# Fitting a minibinder to the sheet of an ester cyclase

The binder covered a stretch of β-sheet on an ester cyclase from Legionellales, a surface where hydrophobic side chains lay among charged ones and exposed loop backbone. The 71-residue minibinder met it mainly with its first helix and second strand.

Target sequence: MENLSLIKKYQNFVWDQKNSGVINDFFCEEAVIYTATKQTRSISEFKKVIESWFIGFPQLKLYWDDYICDGDKVVVRWHAQGRHDGDFLGFTPTYKNIDYSGVTIYQLAKDKIVKYWAFADMAHIKAQLIK

Starting binder: MKKLRYKLRLVVRNKDGEIIFDFELSPPKDASKEKKLRYKSILYDLGEIFKNQYADDEVEVTYSLEVSDDD

Structure prediction before any mutation:
Amino acid sequence: MENLSLIKKYQNFVWDQKNSGVINDFFCEEAVIYTATKQTRSISEFKKVIESWFIGFPQLKLYWDDYICDGDKVVVRWHAQGRHDGDFLGFTPTYKNIDYSGVTIYQLAKDKIVKYWAFADMAHIKAQLIK
Amino acid sequence: MKKLRYKLRLVVRNKDGEIIFDFELSPPKDASKEKKLRYKSILYDLGEIFKNQYADDEVEVTYSLEVSDDD
């Protein structure tokens, strides 16, 4: 229950409100972070990854579809929609609407995220940008 | 009678047979049939993402079920 509340707060502040600056409030200093676009090993790198999504898709909207709590883990199925209005992963703006989905796994200890894995079908995202 | 616990596991191996991802979920023993299906569904979604993301890398995705009497 407390783990789920923490994850929902993180999602709301960072992804719903597009505020990467508060990410340290949710992650332990030594958190291990794997993102959909690249493996990162620091919160500083993770902030840059998150910001790259907001640059590419300034109106990105995420939908948190399902939550599974299993011991110290929270697993979230989600989907997202946005328009490609900025530079993203080497693509200049295409102004195409994209729709994609993913799964994120959080591992928590002492009310902090200690491991994070985000999975999204990046091939599907890129295919939408080149059509 | 002691209820048995399902352990649902997703393993992803590279072309060399090395495990690159190993993840396990275990529904609560008192979980409804619907809740147990949600656990299975999310592992399936994750495996399909791996298959699509790494299609050129020929990754092998394996789903398994283990029954245990451990809590």
């Amino acid at each position: 229950m407390e783990n789920l509340s923490l994850i929902k707060k993180y999602q709301n502040f960072v992804w719903d409100q597009k505020n990467s600056g508060v990410i340290n409030d949710f992650f332990c200093e030594e958190a291990v972070i794997y993102t959909a676009t690249k493996q990162t090993r620091s919160i500083s790198e993770f902030k840059k990854v998150i910001e790259s999504w907001f640059i590419g898709f300034p109106q990105l909207k995420l939908y948190w579809d399902d939550y599974i709590c299993d011991g110290d883990k929270v697993v979230v199925r989600w989907h997202a929609q946005g328009r490609h209005d900025g530079d993203f992963l080497g693509f200049t703006p295409t102004y195409k609407n994209i729709d994609y989905s993913g799964v994120t796994i959080y591992q928590l200890a002492k009310d902090k995220i200690v491991k994070y894995w985000a999975f999204a079908d990046m091939a599907h995202i890129k295919a939408q940008l080149i059509k | 009678m002691k209820k048995l616990r399902y352990k649902l596991r997703l393993v992803v191996r590279n072309k060399d047979g090395e495990i690159i991802f190993d993840f396990e979920l275990s529904p609560p023993k008192d979980a409804s049939k619907e809740k147990k299906l949600r656990y299975k569904s999310i592992l399936y979604d994750l495996g399909e993402i791996f298959k699509n993301q790494y299609a050129d890398d020929e990754v092998e995705v394996t789903y398994s079920l283990e029954v245990s009497d451990d809590d």

All structures here were computed, and every effect on binding is a prediction drawn from them, not a measurement. Each round tested one binder mutation against the incumbent, the best design up to that point.

## The helix tyrosine and its aromatic neighbor

The first round, p.Phe50Tyr, brought a predicted gain. Either ring at this helix position rested against target Phe119, so the visible differences lay elsewhere. Binder Gln53 acquired hydrogen bonds to the backbone of target Ala36 and Ala120, while binder Ser41 lost its backbone bond to target Arg77 and binder Ile42 left target Val103. Tyrosine preserved the aromatic contact and may have settled the helix slightly differently. This design became the incumbent.

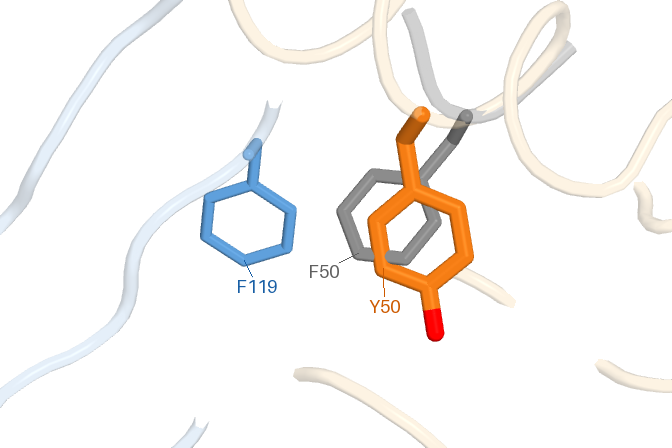
The p.Phe50Tyr site beside target Phe119, with the old side chain gray, the new one orange and target residues blue. Throughout, dashed lines are the polar contacts of just the one model drawn; the discussion ignores those that don't recur across predictions.

The reverse exchange earlier in the helix, p.Tyr39Phe, was predicted to be neutral. The ring stayed against target Ile68 but, without its hydroxyl, no longer hydrogen-bonded to the backbone of target Cys69. Binder Ile42 and Leu46 picked up target Val76 and Ile105, respectively. Either the bond was worth little or the new packing offset it. The incumbent kept Tyr39.

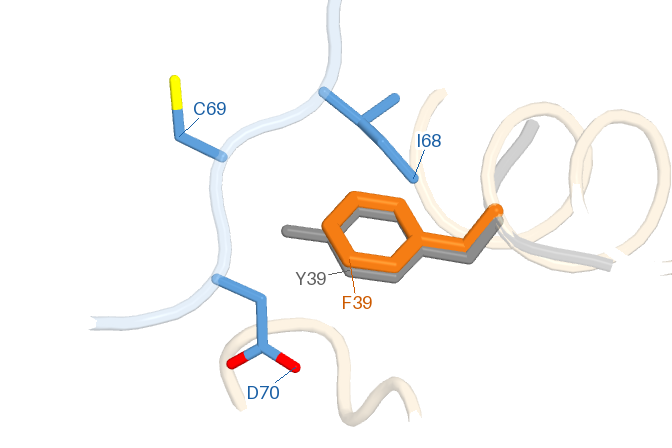
Binder p.Tyr39Phe with target Ile68, Cys69 and Asp70.

## The second strand and the far end of the helix

With p.Phe21Tyr, the modelled interface deteriorated sharply. Binder Phe21, on the second strand, had nestled against target Trp117 and Phe119, whereas the variant could not be placed reliably. This hydrophobic patch may have offered neither room nor a partner for a hydroxyl.

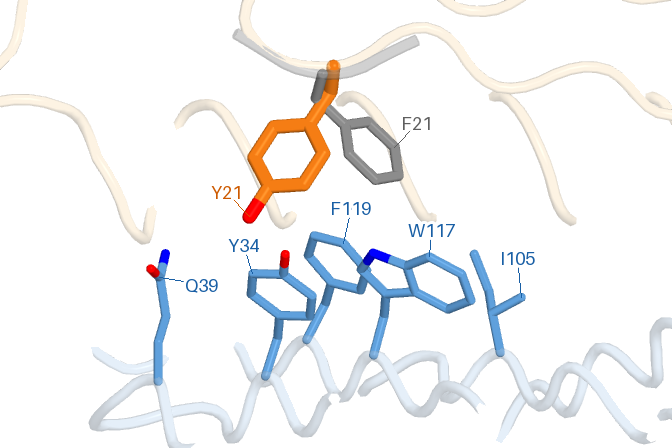
Binder p.Phe21Tyr near target Ile105, Trp117 and Phe119.

Next came p.Phe23Ala and a large predicted loss. On the same face of the strand, binder Phe23 had covered target Lys73, Val75 and Ile105. No trustworthy binding mode emerged for alanine, whose methyl group presumably could not span that surface.

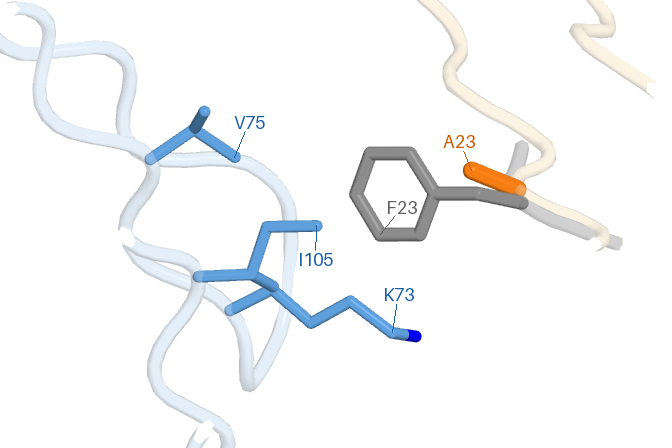
The p.Phe23Ala variant laid onto the earlier design's pose, with target Lys73, Val75 and Ile105.

Near the end of the helix, p.Gln53Phe was predicted to be strongly deleterious. The binder's glutamine had hydrogen-bonded to the backbone of target Ala36 and Ala120, which a phenyl ring cannot do. The variant's position on the target was uncertain, so lost bonds and added bulk were both plausible causes.

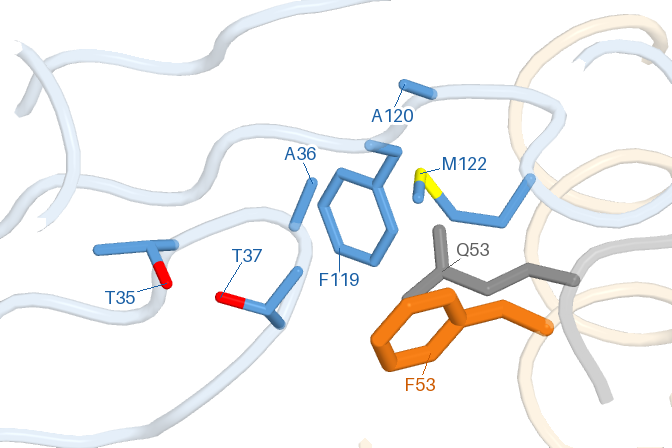
Binder p.Gln53Phe among target Ala36, Phe119, Ala120 and Met122.

Back on the strand, p.Leu25Tyr was expected to hurt badly. Binder Leu25 had leaned on target Asp70, and tyrosine reached Ile68 as well. However, binder Arg38 lost its hydrogen bond to the backbone of target Tyr67, binder Ile42 traded target Val75 for Asp66, and binder Asn52 stopped packing against target Asp121. The larger ring seemed to unsettle the helix's fit.

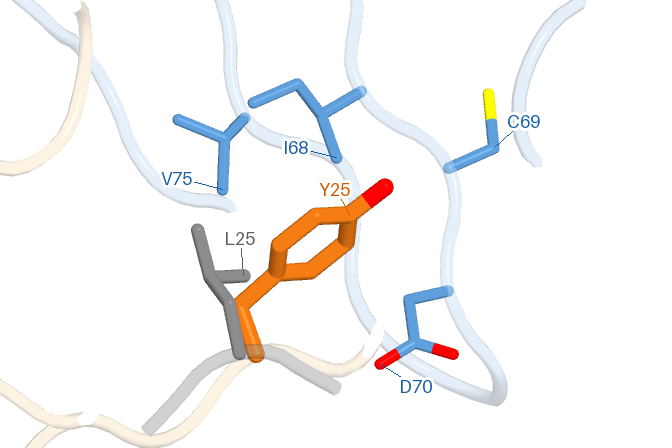
Binder p.Leu25Tyr with target Ile68, Cys69, Asp70 and Val75.

At the same position, p.Leu25Arg also produced a steep predicted loss. A positive charge might seem a natural partner for target Asp70, but the modelling gave no dependable arrangement of the complex. Together with tyrosine, this suggested that the site preferred a compact, nonpolar side chain.

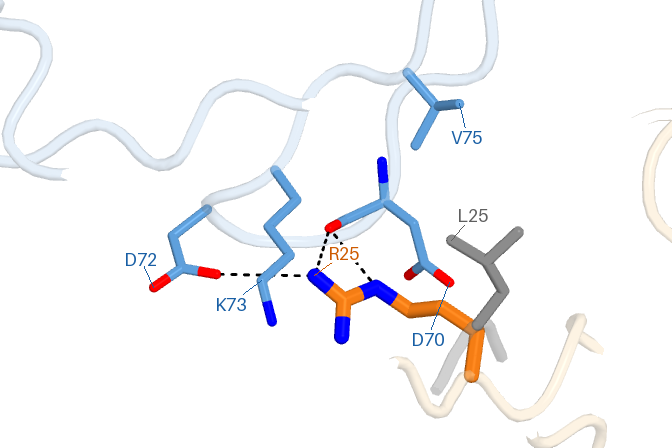
Binder p.Leu25Arg near target Asp70, Asp72, Lys73 and Val75.

The modelled interface deteriorated severely with p.Gln53Leu, and the binder's placement was again unresolved. Leucine is close to glutamine in size but cannot bond to the backbone of target Ala36 or Ala120. The missing amide thus explained both mutations at this position better than bulk alone did.

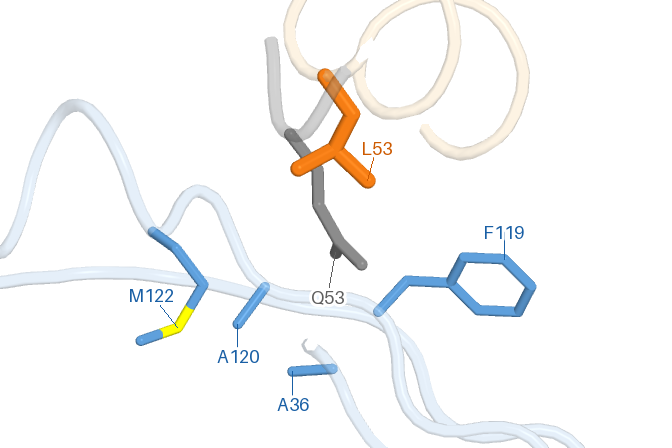
Binder p.Gln53Leu with target Ala36, Phe119, Ala120 and Met122.

The following round, p.Phe21Arg, was predicted to be very harmful. It exchanged the ring lying against target Trp117 and Phe119 for a flexible, charged chain, and no convincing complex resulted. Arginine can stack on aromatic rings, but here that apparently did not replace a nonpolar fit.

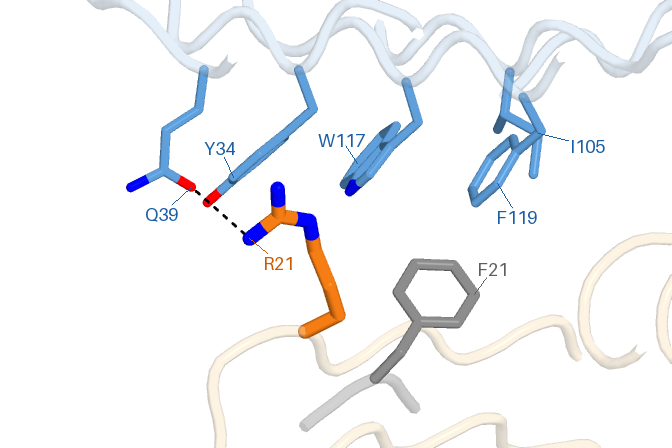
Binder p.Phe21Arg near target Tyr34, Gln39, Trp117 and Phe119.

## Around target Asp66, Phe119 and Arg77

On the helix, p.Arg38Lys was predicted to be beneficial. Binder Arg38 had formed a salt bridge with target Asp66 and a hydrogen bond to the Tyr67 backbone. Lysine gave up that hydrogen bond but kept the bridge and also lay against Asp66, while binder Ile42 lost touch with target Val75. The slimmer cation may have fitted the aspartate better, though the contacts did not settle the reason. Lys38 joined Tyr50 in the incumbent.

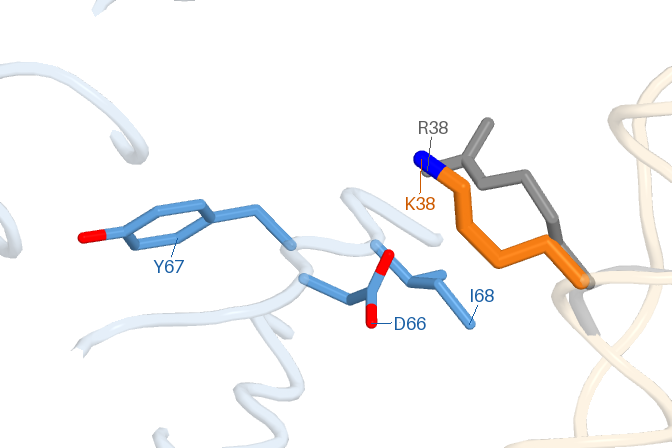
Binder p.Arg38Lys with target Asp66, Tyr67 and Ile68.

A large predicted loss followed p.Phe21Leu. The binder's phenylalanine had sat against target Phe119, which leucine only grazed. Hydrophobicity alone therefore seemed insufficient: taken together, the variants here pointed to a need for a flat, wholly nonpolar ring.

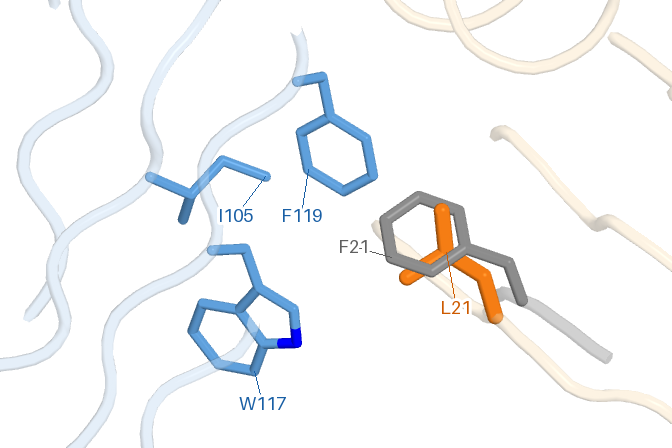
Binder p.Phe21Leu beside target Ile105, Trp117 and Phe119.

In the helix, p.Ser41Ala was expected to hurt, though less severely. Binder Ser41 had hydrogen-bonded to target Arg77, and alanine made no lasting contact with the target. Despite alanine's liking for helices, the hydroxyl appeared to be worth more.

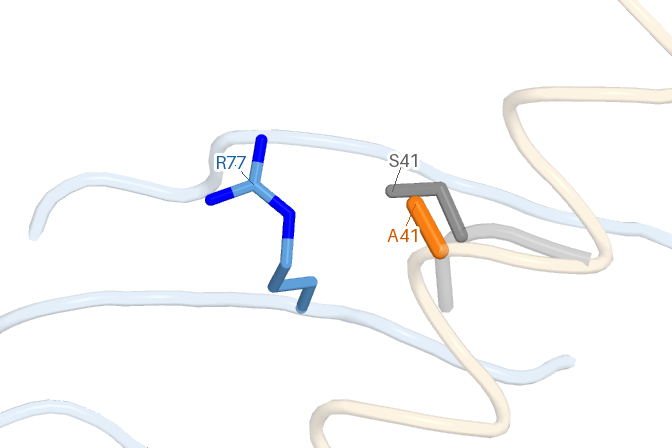
Binder p.Ser41Ala beside target Arg77.

One residue along, p.Ile42Trp was predicted to be highly deleterious. Binder Ile42 had fitted among target Asp66, Ile68 and Arg77, and the variant could not be positioned with any assurance. The indole was probably too large for a spot where the helix lay close to the sheet.

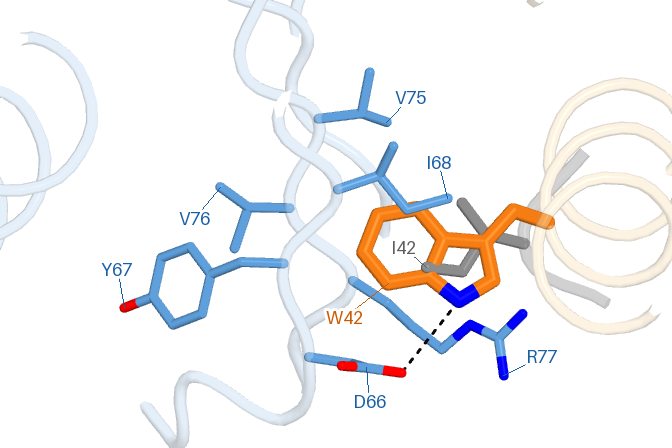
Binder p.Ile42Trp with target Asp66, Ile68, Val75 and Arg77.

## Along the binder's sheet

The modelled interface improved with p.Val12Arg, on the first strand. Neither valine nor arginine held a steady contact with the target, but the sheet's footprint shifted. Binder Leu10 reached target Phe119, binder Phe21 reached target Tyr34, and binder Phe23 exchanged target Lys73 and Val75 for Trp117. Binder Leu25 came away from target Asp70. The effect was presumably indirect, and Arg12 was carried forward.

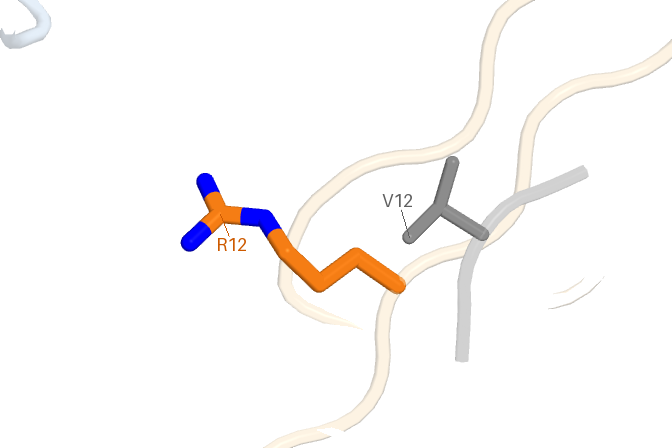
The p.Val12Arg site, with the old binder laid onto the new pose and no target residue close enough to draw.

On the second strand, p.Ile19Tyr was predicted to be helpful. This position also stayed clear of the target before and after. Binder Phe23 returned from target Trp117 to Lys73 and Val75, binder Phe21 moved from target Tyr34 to Ile105, and binder Leu25 released Ile105. Tyrosine may have adjusted how the strand lay, but the contacts gave no direct explanation. The variant became the incumbent.

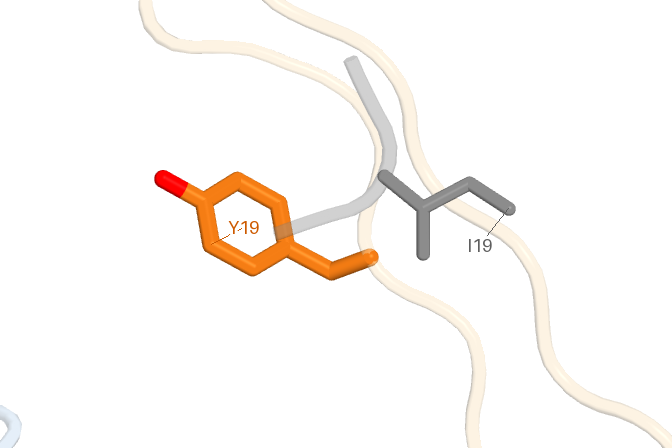
The p.Ile19Tyr site, with no target residue near enough to be shown.

With p.Leu25Lys came a heavy predicted loss. Lysine retained leucine's contacts with target Ile68 and Asp70 and added a salt bridge to Asp70. Yet binder Ser26 lost its backbone hydrogen bond to that aspartate, binder Phe21 left target Phe119, and binder Phe23 left target Lys73. As with tyrosine and arginine, a longer, more polar side chain seemed to disrupt the fit, and the new ion pair did not compensate.

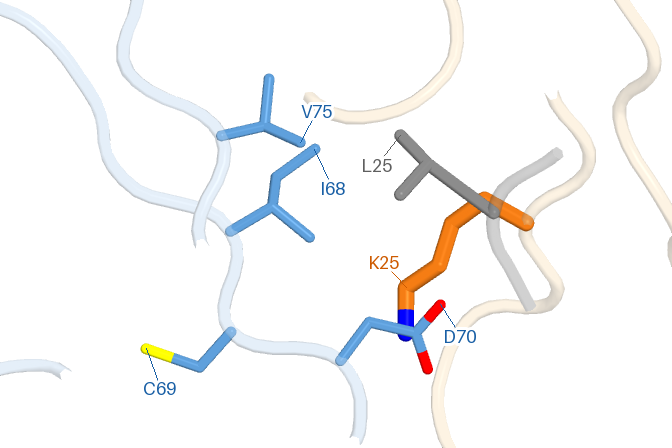
Binder p.Leu25Lys with target Ile68, Cys69, Asp70 and Val75.

## The assembled interface

The best design overall carried p.Val12Arg/p.Ile19Tyr/p.Arg38Lys/p.Phe50Tyr. It was predicted to bind far better than the starting design, and its interface was modelled with confidence.

Final binder: MKKLRYKLRLVRRNKDGEYIFDFELSPPKDASKEKKLKYKSILYDLGEIYKNQYADDEVEVTYSLEVSDDD

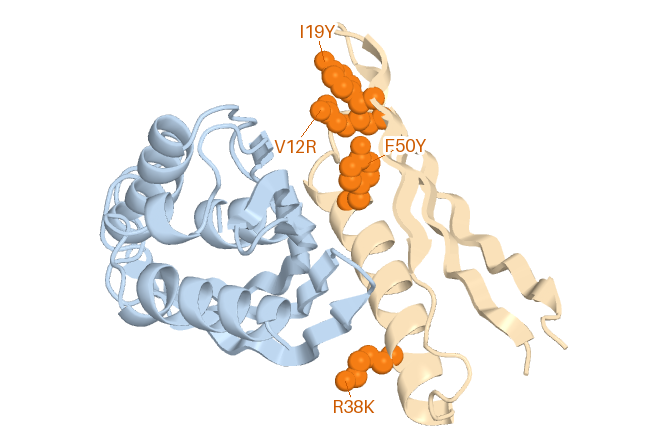
The final complex, with the target pale blue, the binder pale orange and side chains that differ from the start as orange spheres.

The predictions favored a closely fitted hydrophobic center. Binder Phe21 and Phe23 covered target Val75, Ile105, Trp117 and Phe119, while Leu10, Leu46, Ile49 and Tyr50 also gathered around target Phe119. Near target Ile68, the models preferred the moderate aliphatic side chains of binder Leu25 and Ile42, and accepted either tyrosine or phenylalanine at binder position 39.

Around that center they favored specific polar partners: binder Lys38 for target Asp66, binder Ser41 for target Arg77, and the amide of binder Gln53 for the backbone at target Ala120. Binder Asp45 and Asn52 paired with target Arg77 and Asp121, though neither was tested. Arg12 and Tyr19 were preferred without touching the target steadily.

The predictions argued against replacing the binder's strand phenylalanines, enlarging Ile42, stripping the polar groups from Ser41 or Gln53, and putting a bulky or positive residue at position 25, even with target Asp70 close by.